# Side-chain substitutions in a nanobody against a bacterial DUF5615 protein

Our starting design was a nanobody of 120 residues, modelled against a bacterial DUF5615 domain-containing protein with both its CDR loops and its framework touching the target. Every structure and outcome here was predicted computationally, and none was tested by experiment.

The target sequence: MIILDENLHDVEVSAPIARWYPGQVVSVTDLRPKSKIKDEAIPTLLRRVKEPTFVTTNVGDFWNKLQASPAYCIIAIEIPNELISEIPRLLRDILQLETFKTKAARMGKVIHWTPTRIEYYEANRRIVAVPRE

The starting nanobody: QVQLQESGGGLVQPGGSLRLSCAASGFTFSSYEMYWVRQAPEKGLEWVSTISGNGRVAYYKDSVKGRFTVSRDNAKNTLYLQMNSLKPEDAAQYYCATLIKNPGKNSFYRGQGTQVTVSS

The predicted pose of the binder on its target:
């Protein structure tokens, strides 16, 4: 299941992902539609879903701040909000990398994507660089 | 004050070439990744290319790969886009841009753009 952060709940993001992703694509608001979701509450919501991949552009609150857990994967994509229409392509490229290709392979990782580098950490907080191709 | 100014747009025939330039000031140019983005009428902003601060790494949208080349001259604070084999689908307003990280927020800066028109 791919779970999009609130600001990525847009048809130009979700529909193109759903064209190539075989699983469900939902918004974080769909997990708890009657309550306001705060970033510090995100790990609690994700634990209710099997092998979730959470996608956000909020790098500042998730990268190097969030505790990694085998219960979820976090993908923090460092791009301007003006370019969120590129996320479906970027996400497909990330999930084609062997390190992240299967749900099992990416669970436990907090992933940082930038235009020039891809890196992640796990529970030990050690940052690992990943080749982009 | 971050300032970006694009130039070099114009009218070309299909298969033609243009070289766009972007003059940058008001920030440490070599410290920032630079973007080329474009916008066709009634369309959203589209990513074209990104180049690293030191100019060693560049990435391209698939539809322009092999036809477009991004480069930078950090001594002149100038970004370039060489566009070859231009197609009608490349017609757009082209912008250079950068994402500048400040404490508490990130800001996306772009210039006013330069128009590229491709017609027979």
């Amino acid at each position: 299941m791919i779970i999009l952060d609130e600001n990525l709940h847009d048809v130009e993001v979700s529909a193109p992902i759903a064209r190539w992703y075989p699983g469900q694509v939902v918004s974080v608001t769909d997990l708890r539609p009657k309550s306001k979701i705060k970033d510090e509450a995100i790990p609690t919501l994700l634990r209710r879903v099997k092998e979730p991949t959470f996608v956000t552009t909020n790098v500042g609150d998730f990268w190097n701040k969030l505790q990694a857990s085998p219960a979820y994967c976090i993908i923090a994509i460092e791009i301007p909000n003006e370019l969120i229409s590129e996320i479906p392509r970027l996400l497909r490229d990330i999930l084609q990398l062997e390190t992240f290709k299967t749900k099992a392979a990416r669970m436990g990782k907090v992933i940082h994507w930038t235009p020039t580098r891809i890196e992640y950490y796990e529970a030990n907080r050690r940052i690992v660089a990943v080749p982009r191709e | 004050q971050v300032q970006l100014q694009e130039s070099g747009g114009g009218l070309v025939q299909p298969g033609g070439s243009l070289r766009l330039s972007c003059a940058a000031s008001g920030f440490t140019f070599s410290s920032y990744e630079m973007y080329w983005v474009r916008q066709a009428p009634e369309k959203g902003l589209e990513w074209v290319s990104t180049i690293s601060g030191n100019g060693r790494v560049a990435y391209y949208k698939d539809s322009v790969k092999g036809r477009f080349t991004v480069s930078r001259d950090n001594a002149k604070n100038t970004l370039y886009l060489q566009m070859n084999s231009l197609k009608p689908e490349d017609a757009a307003q082209y912008y250079c841009a950068t994402l500048i990280k400040n404490p508490g927020k990130n800001s996306f800066y772009r210039g006013q753009g330069t128009q590229v028109t491709v017609s027979s």

Residues are numbered sequentially along each chain, without an antibody numbering scheme. The nanobody's framework residues V37, L45 and W47 gathered around the target's L83, and W47 also reached the helical residues E86 and R89. Binder residues E33 and Y35 in CDR1, with T50 and Y59 in CDR2, met a target loop at P115. From CDR3, K101 formed a salt bridge with the target's E78, while F108 lay against its P80 and E82.

We'll compare each design with the best one before it, which I'll call the parent sequence.

## 1. E33D

With E33D in CDR1, predicted affinity rose. The glutamate had rested against the target's P115 and T116 and hydrogen-bonded to T116. Aspartate, one carbon shorter, kept the hydrogen bond and gave up the packing, so that packing was apparently dispensable. This became the parent sequence.

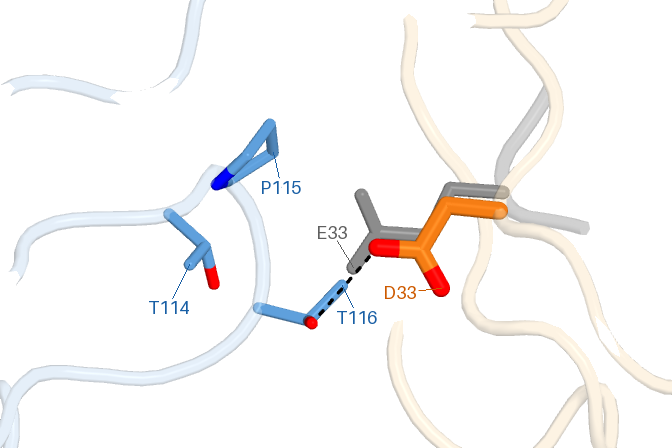
E33D beside target residues T114, P115 and T116, with the old side chain gray, the new one orange and the target's residues blue. Only one of the repeated predictions is pictured each time, with dashes for its possible hydrogen bonds; the discussion ignores those that don't recur across predictions.

## 2. D33E/Y35N/T50K/F108V

The combination D33E/Y35N/T50K/F108V was predicted to weaken binding greatly. In the parent sequence, D33 bonded to the target's T116, Y35 touched P80 and P115, T50 touched P115, and F108 covered P80 and E82. The variant could not be placed reliably. Removing two aromatic rings while adding a charge beside a proline may have spoiled the packing, but we can't blame any one substitution.

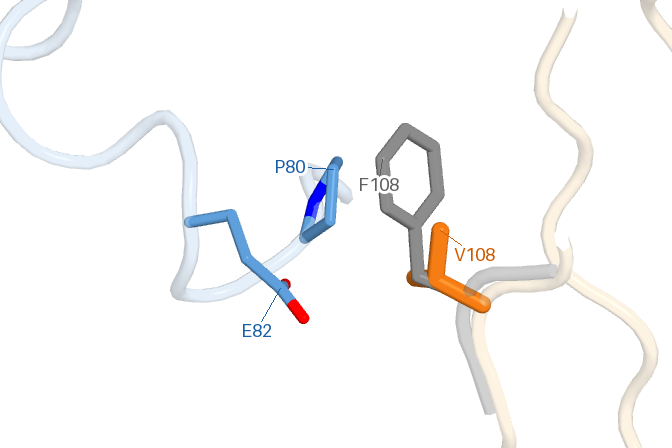
F108V near target P80 and E82, with the variant laid onto the parent's pose.

## 3. D33L/T50W/S52L/K101H

Predicted affinity fell steeply with D33L/T50W/S52L/K101H, and no dependable pose emerged. The binder's D33 and S52 had contacted the target's T116, T50 had met P115, and K101 had paired with E78, despite lying near the positive R117. Leucine side chains cannot hydrogen-bond, tryptophan needs far more room than threonine, and histidine is mostly uncharged. Any of these could have contributed.

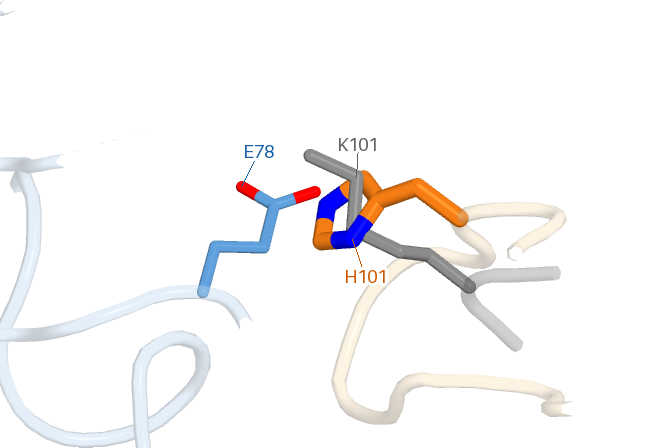
K101H and the target's E78.

## 4. S52H

S52H in CDR2 left predicted binding essentially unchanged. Serine had sat against the target's T116, and histidine did the same. The ring seemed to fit without finding a new partner, and the parent sequence kept its serine.

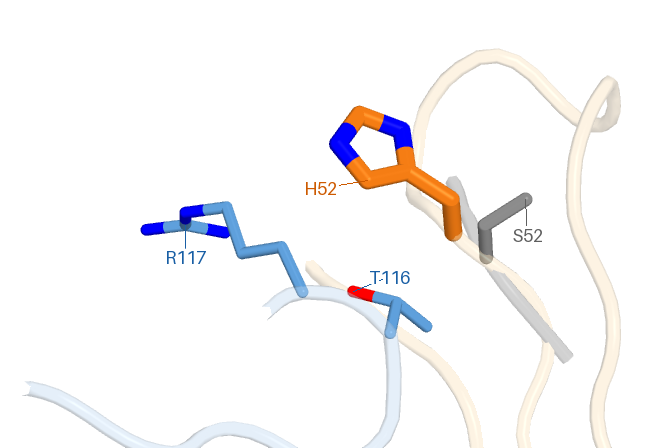
S52H beside target T116 and R117.

## 5. S52Y

At the same position, S52Y reduced predicted binding. Serine's contact with the target's T116 gave way to an uncertain placement of the whole nanobody. Since histidine had been tolerated, the longer tyrosine may have exceeded the available room. It was not carried forward.

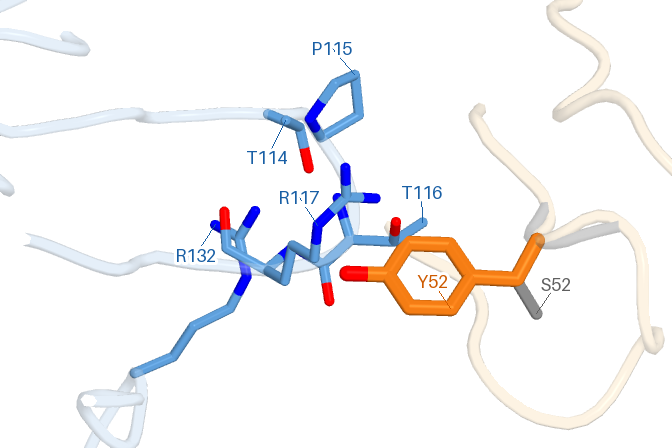
S52Y superimposed on the parent's pose, near target T114 to R117 and R132.

## 6. Y59F

Predicted affinity held about level with Y59F, also in CDR2. Tyrosine had touched the target's P115, T116 and R132 and hydrogen-bonded to R132. Phenylalanine, lacking the hydroxyl, lost that bond and the T116 contact but still lay against P115 and R132. In this pose, then, the ring probably mattered more than the hydroxyl. Tyrosine stayed.

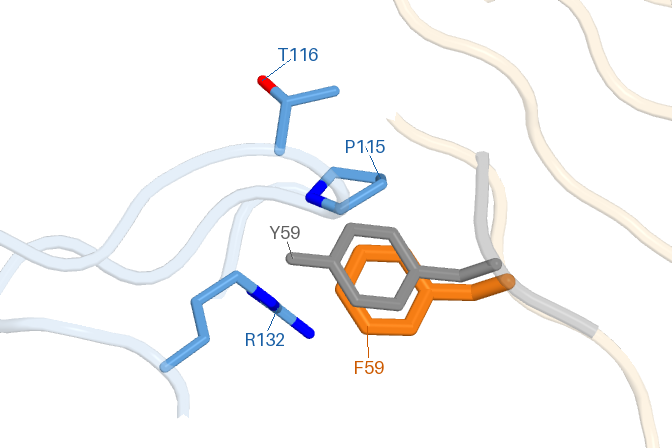
Y59F among target residues P115, T116 and R132.

## 7. F108I

Over in CDR3, F108I was predicted to strengthen binding. Isoleucine preserved the packing against the target's P80 and E82, and a backbone hydrogen bond to E82 appeared.

The effects spread further. The binder's K105 now touched target N81, its N106 made a backbone-to-backbone hydrogen bond with that same residue, and its K61 formed a salt bridge with E86, although K101 lost its packing against E78. A smaller hydrophobic side chain may have let CDR3 settle closer to the target loop. The parent sequence now carried E33D/F108I.

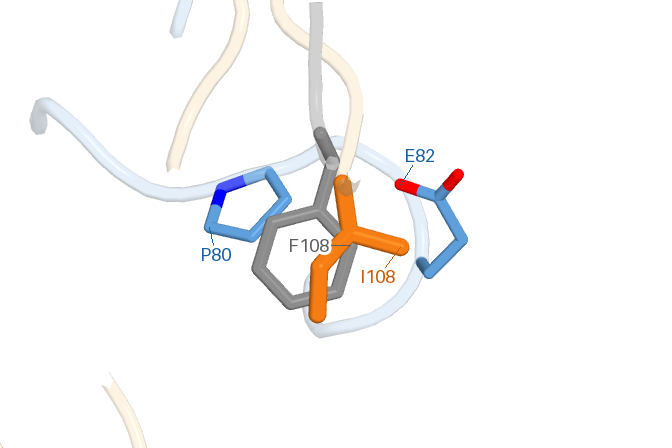
F108I against target P80 and E82.

## 8. D33I/V57W/P103I/N106L

D33I/V57W/P103I/N106L changed all three CDRs, and predicted binding improved. Position 33 traded its hydrogen bond to the target's T116 for nonpolar contact with P115. Position 57 left T116, with the new tryptophan lying against E133. Neither proline nor isoleucine at 103 made lasting contact. N106 had hydrogen-bonded to the backbone of the target's T57 and N81, whereas leucine leaned on E78 and P115.

The nanobody also shifted. Its Y35 moved from target P115 to L83, its L45 moved from L83 to E82, its T50 left P115, and its E46 came near the similarly charged E12. The new hydrophobic contacts may have favored this arrangement, though this design alone could not apportion the credit. All four substitutions entered the parent sequence.

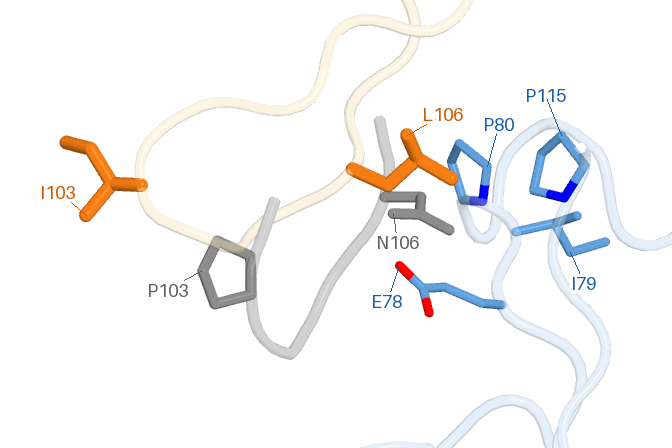
N106L and P103I with target E78, I79, P80 and P115, the old binder laid onto the new pose.

## 9. K101V

K101V sharply reduced predicted binding. This CDR3 lysine had formed a salt bridge with the target's E78, and with valine there was no trustworthy pose. Valine is short and uncharged, so the loss of that ion pair was the likeliest explanation.

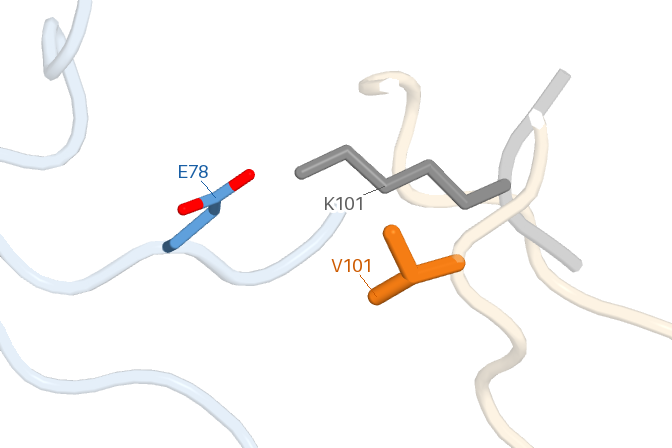
K101V next to target E78.

## 10. I33P

Back in CDR1, I33P brought a large fall in predicted affinity. Isoleucine had rested on the target's P115, which proline only grazed. Proline also restricts the backbone and removes its amide hydrogen, so the cost may have come from disturbing CDR1 more than from losing contact.

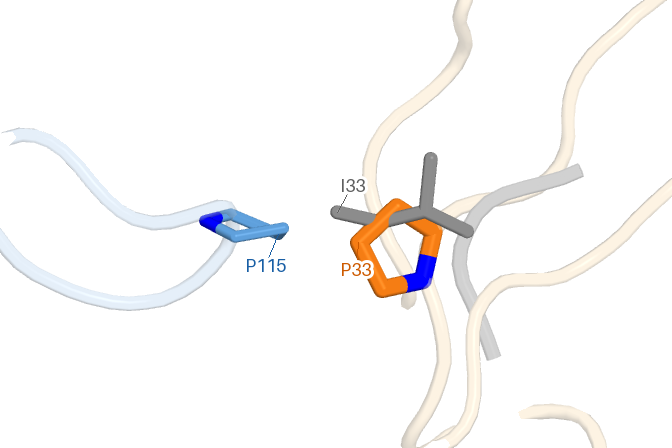
I33P beside the target's P115.

## 11. Y35F

Y35F removed just a hydroxyl, and predicted binding was greatly reduced. The binder's tyrosine had lain against target L83, while the phenylalanine variant had no well-defined position on the target. Either ring should be able to pack against leucine, so the contacts did not explain this result.

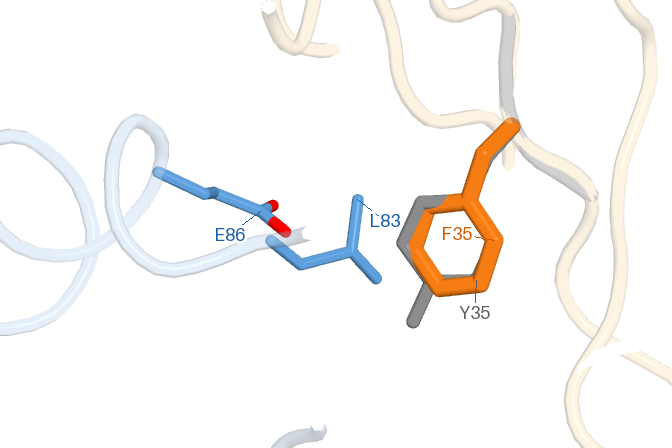
Y35F near target L83 and E86, with the variant overlaid on the parent's pose.

## 12. Y59R

With Y59R, predicted binding was about the same. Since the shift, the binder's tyrosine had rested against R89 on the target helix. Arginine touched R89 and L90 and formed salt bridges with E86 and D93. However, it also approached the target's R132, and the binder's K65 came close to R89. Attraction and repulsion may have roughly cancelled, and the parent sequence kept tyrosine.

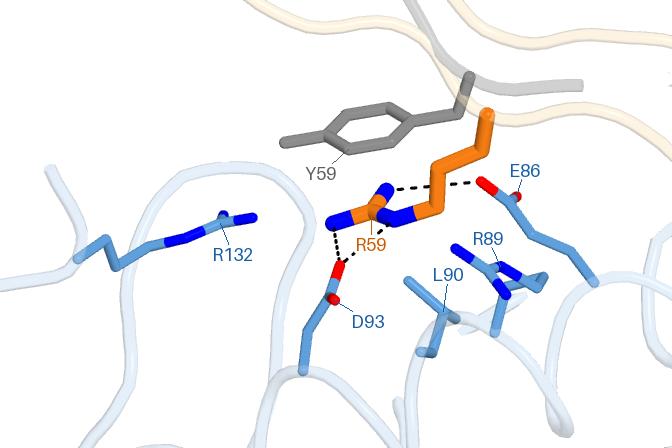
Y59R among target E86, R89, L90, D93 and R132.

## 13. Y59I

Y59I was predicted to weaken binding severely. Where tyrosine had met the target's R89, isoleucine left the complex without a reliable arrangement. A flat ring can lie along an arginine side chain, and a shorter, branched residue perhaps lacked the reach that both tyrosine and arginine offered.

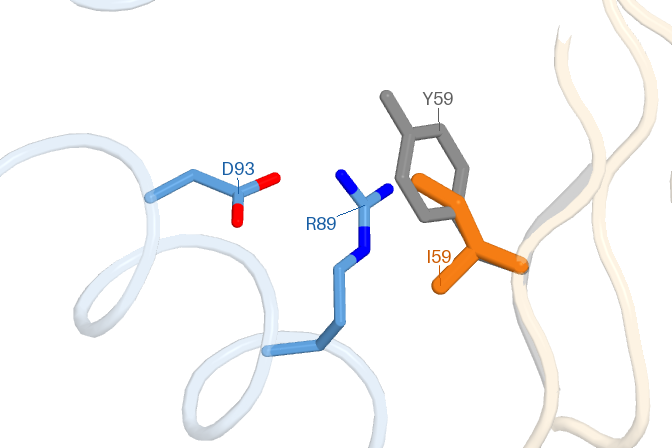
Y59I placed on the parent's pose, beside target R89 and D93.

## 14. L106N

Restoring the original residue with L106N made predicted affinity fall a long way. Leucine had spanned the target's E78 and P115, and the asparagine variant could not be positioned with confidence. The two side chains are similar in size, which suggested that leucine's nonpolar surface mattered. This isolated one substitution from design 8: with the other three present, the prediction depended on L106.

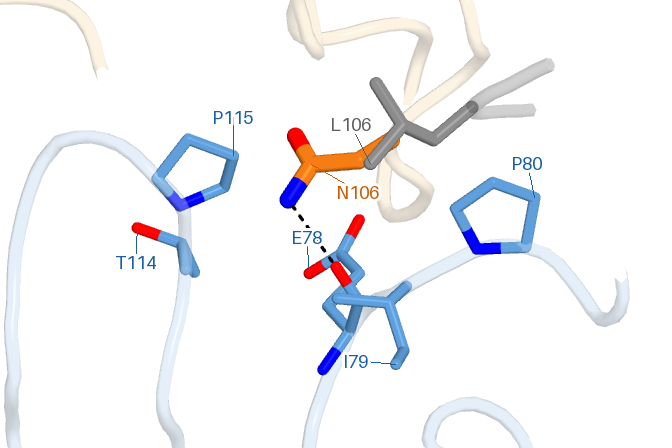
L106N with target E78, I79, P80, T114 and P115.

## 15. Y59D

Predicted binding was much reduced by Y59D. Aspartate kept contact with the target's R89 and even added a salt bridge to it, while the binder's L106 gained contact with I79. But the framework suffered: L45 left the target's E82, W47 lost its packing against S85, and K61 lost its salt bridge with E12. The new ion pair apparently could not pay for those losses.

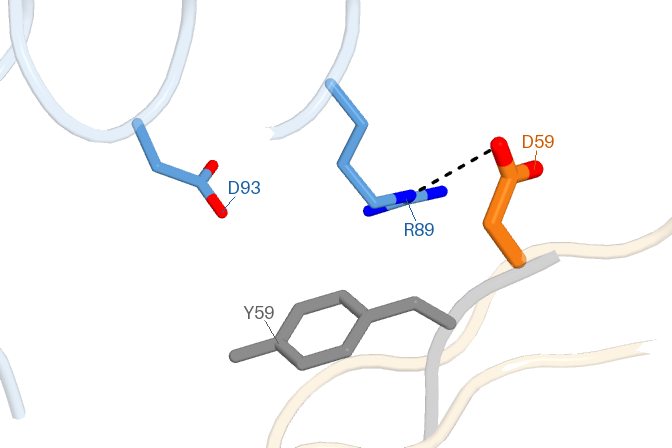
Y59D facing target R89 and D93.

## 16. I33N

Predicted affinity rose with I33N. Isoleucine had packed against the target's P115, and asparagine scarcely reached it, so the contacts offered no clear reason for the gain. A small polar residue may have suited this lightly engaged position. Proline had given up the same contact and fared far worse, which fitted the idea that its problem lay in the backbone. N33 joined the parent sequence.

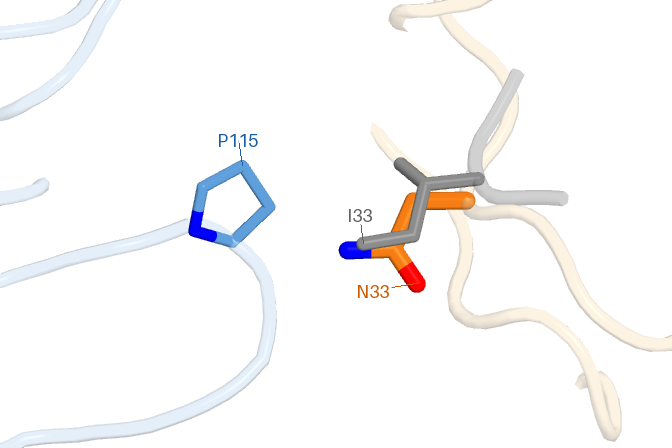
I33N near target P115.

## 17. Y59R

On this new parent sequence, Y59R was predicted to weaken binding drastically. Tyrosine had still been lying against the target's R89, but this time arginine yielded no credible pose. Remember that the same substitution was neutral in design 12, where the only difference was isoleucine at binder position 33. Its effect seemed to depend on that background, for reasons the contacts did not reveal.

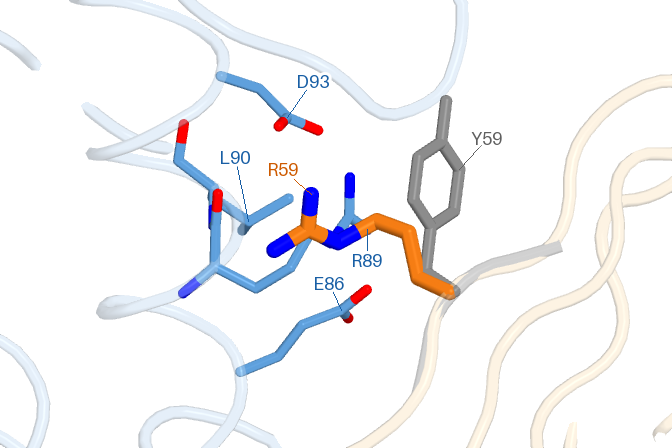
Y59R laid onto the parent's pose, with target E86, R89, L90 and D93.

## 18. K101V

When K101V was repeated with N33 in place, predicted affinity again fell heavily. The lysine's salt bridge to the target's E78 was removed, and the nanobody's placement became uncertain. Seeing this in both backgrounds supported the inference that a long, positive side chain mattered here.

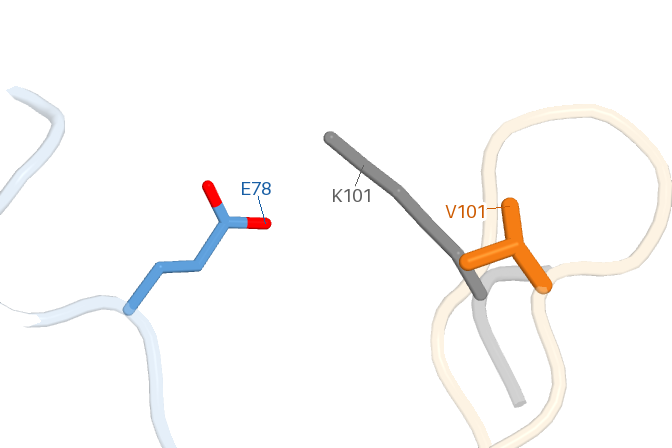
K101V opposite the target's E78.

## What the predictions favored

The best of the series was design 16, with predicted binding far stronger than that of the start, although its modelled interface was only moderately confident. It differed from the start by E33N/V57W/P103I/N106L/F108I.

Its sequence: QVQLQESGGGLVQPGGSLRLSCAASGFTFSSYNMYWVRQAPEKGLEWVSTISGNGRWAYYKDSVKGRFTVSRDNAKNTLYLQMNSLKPEDAAQYYCATLIKNIGKLSIYRGQGTQVTVSS

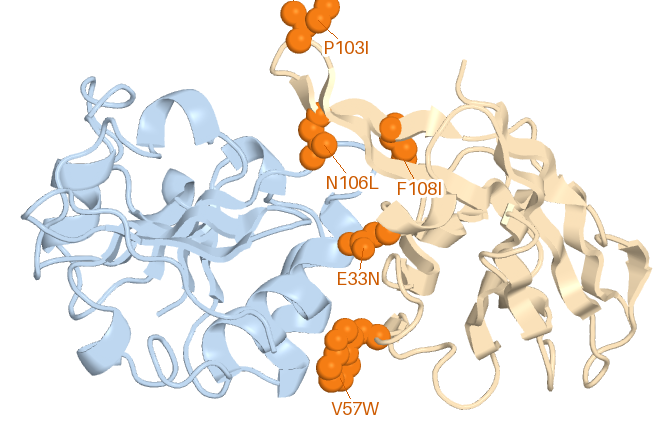
The whole final complex, with the target pale blue, the binder pale orange and the side chains that differ from the start as orange spheres.

So what did this target want from a binder? The predictions favored hydrophobic cover over its loop from E78 to L83. In CDR3, L99 met P80 and L83, I108 met E82 and L83, and L106 bridged E78 and P115. The binder's Y35, L45 and W47 completed that cover, with W47 extending onto the helix at S85, E86 and R89.

Around this patch, the favored design paired binder K101 with target E78 and binder K61 with target E12, while its T50 hydrogen-bonded to E86. Its aromatic Y59 and W57 lay against the target's R89 and E133, respectively. Several of these positions were never varied alone. The firmest preferences were for tyrosine at 35, lysine at 101, leucine at 106, isoleucine over phenylalanine at 108, and an aromatic ring at 59, with a small polar residue doing well at 33.

The predictions argued against proline at binder position 33, tyrosine at 52, short side chains at 59, and losing the hydroxyl at 35, the charge at 101 or the nonpolar surface at 106. They also gave no reason to trade the ring at 59 for a charge, since new salt bridges there never improved predicted binding.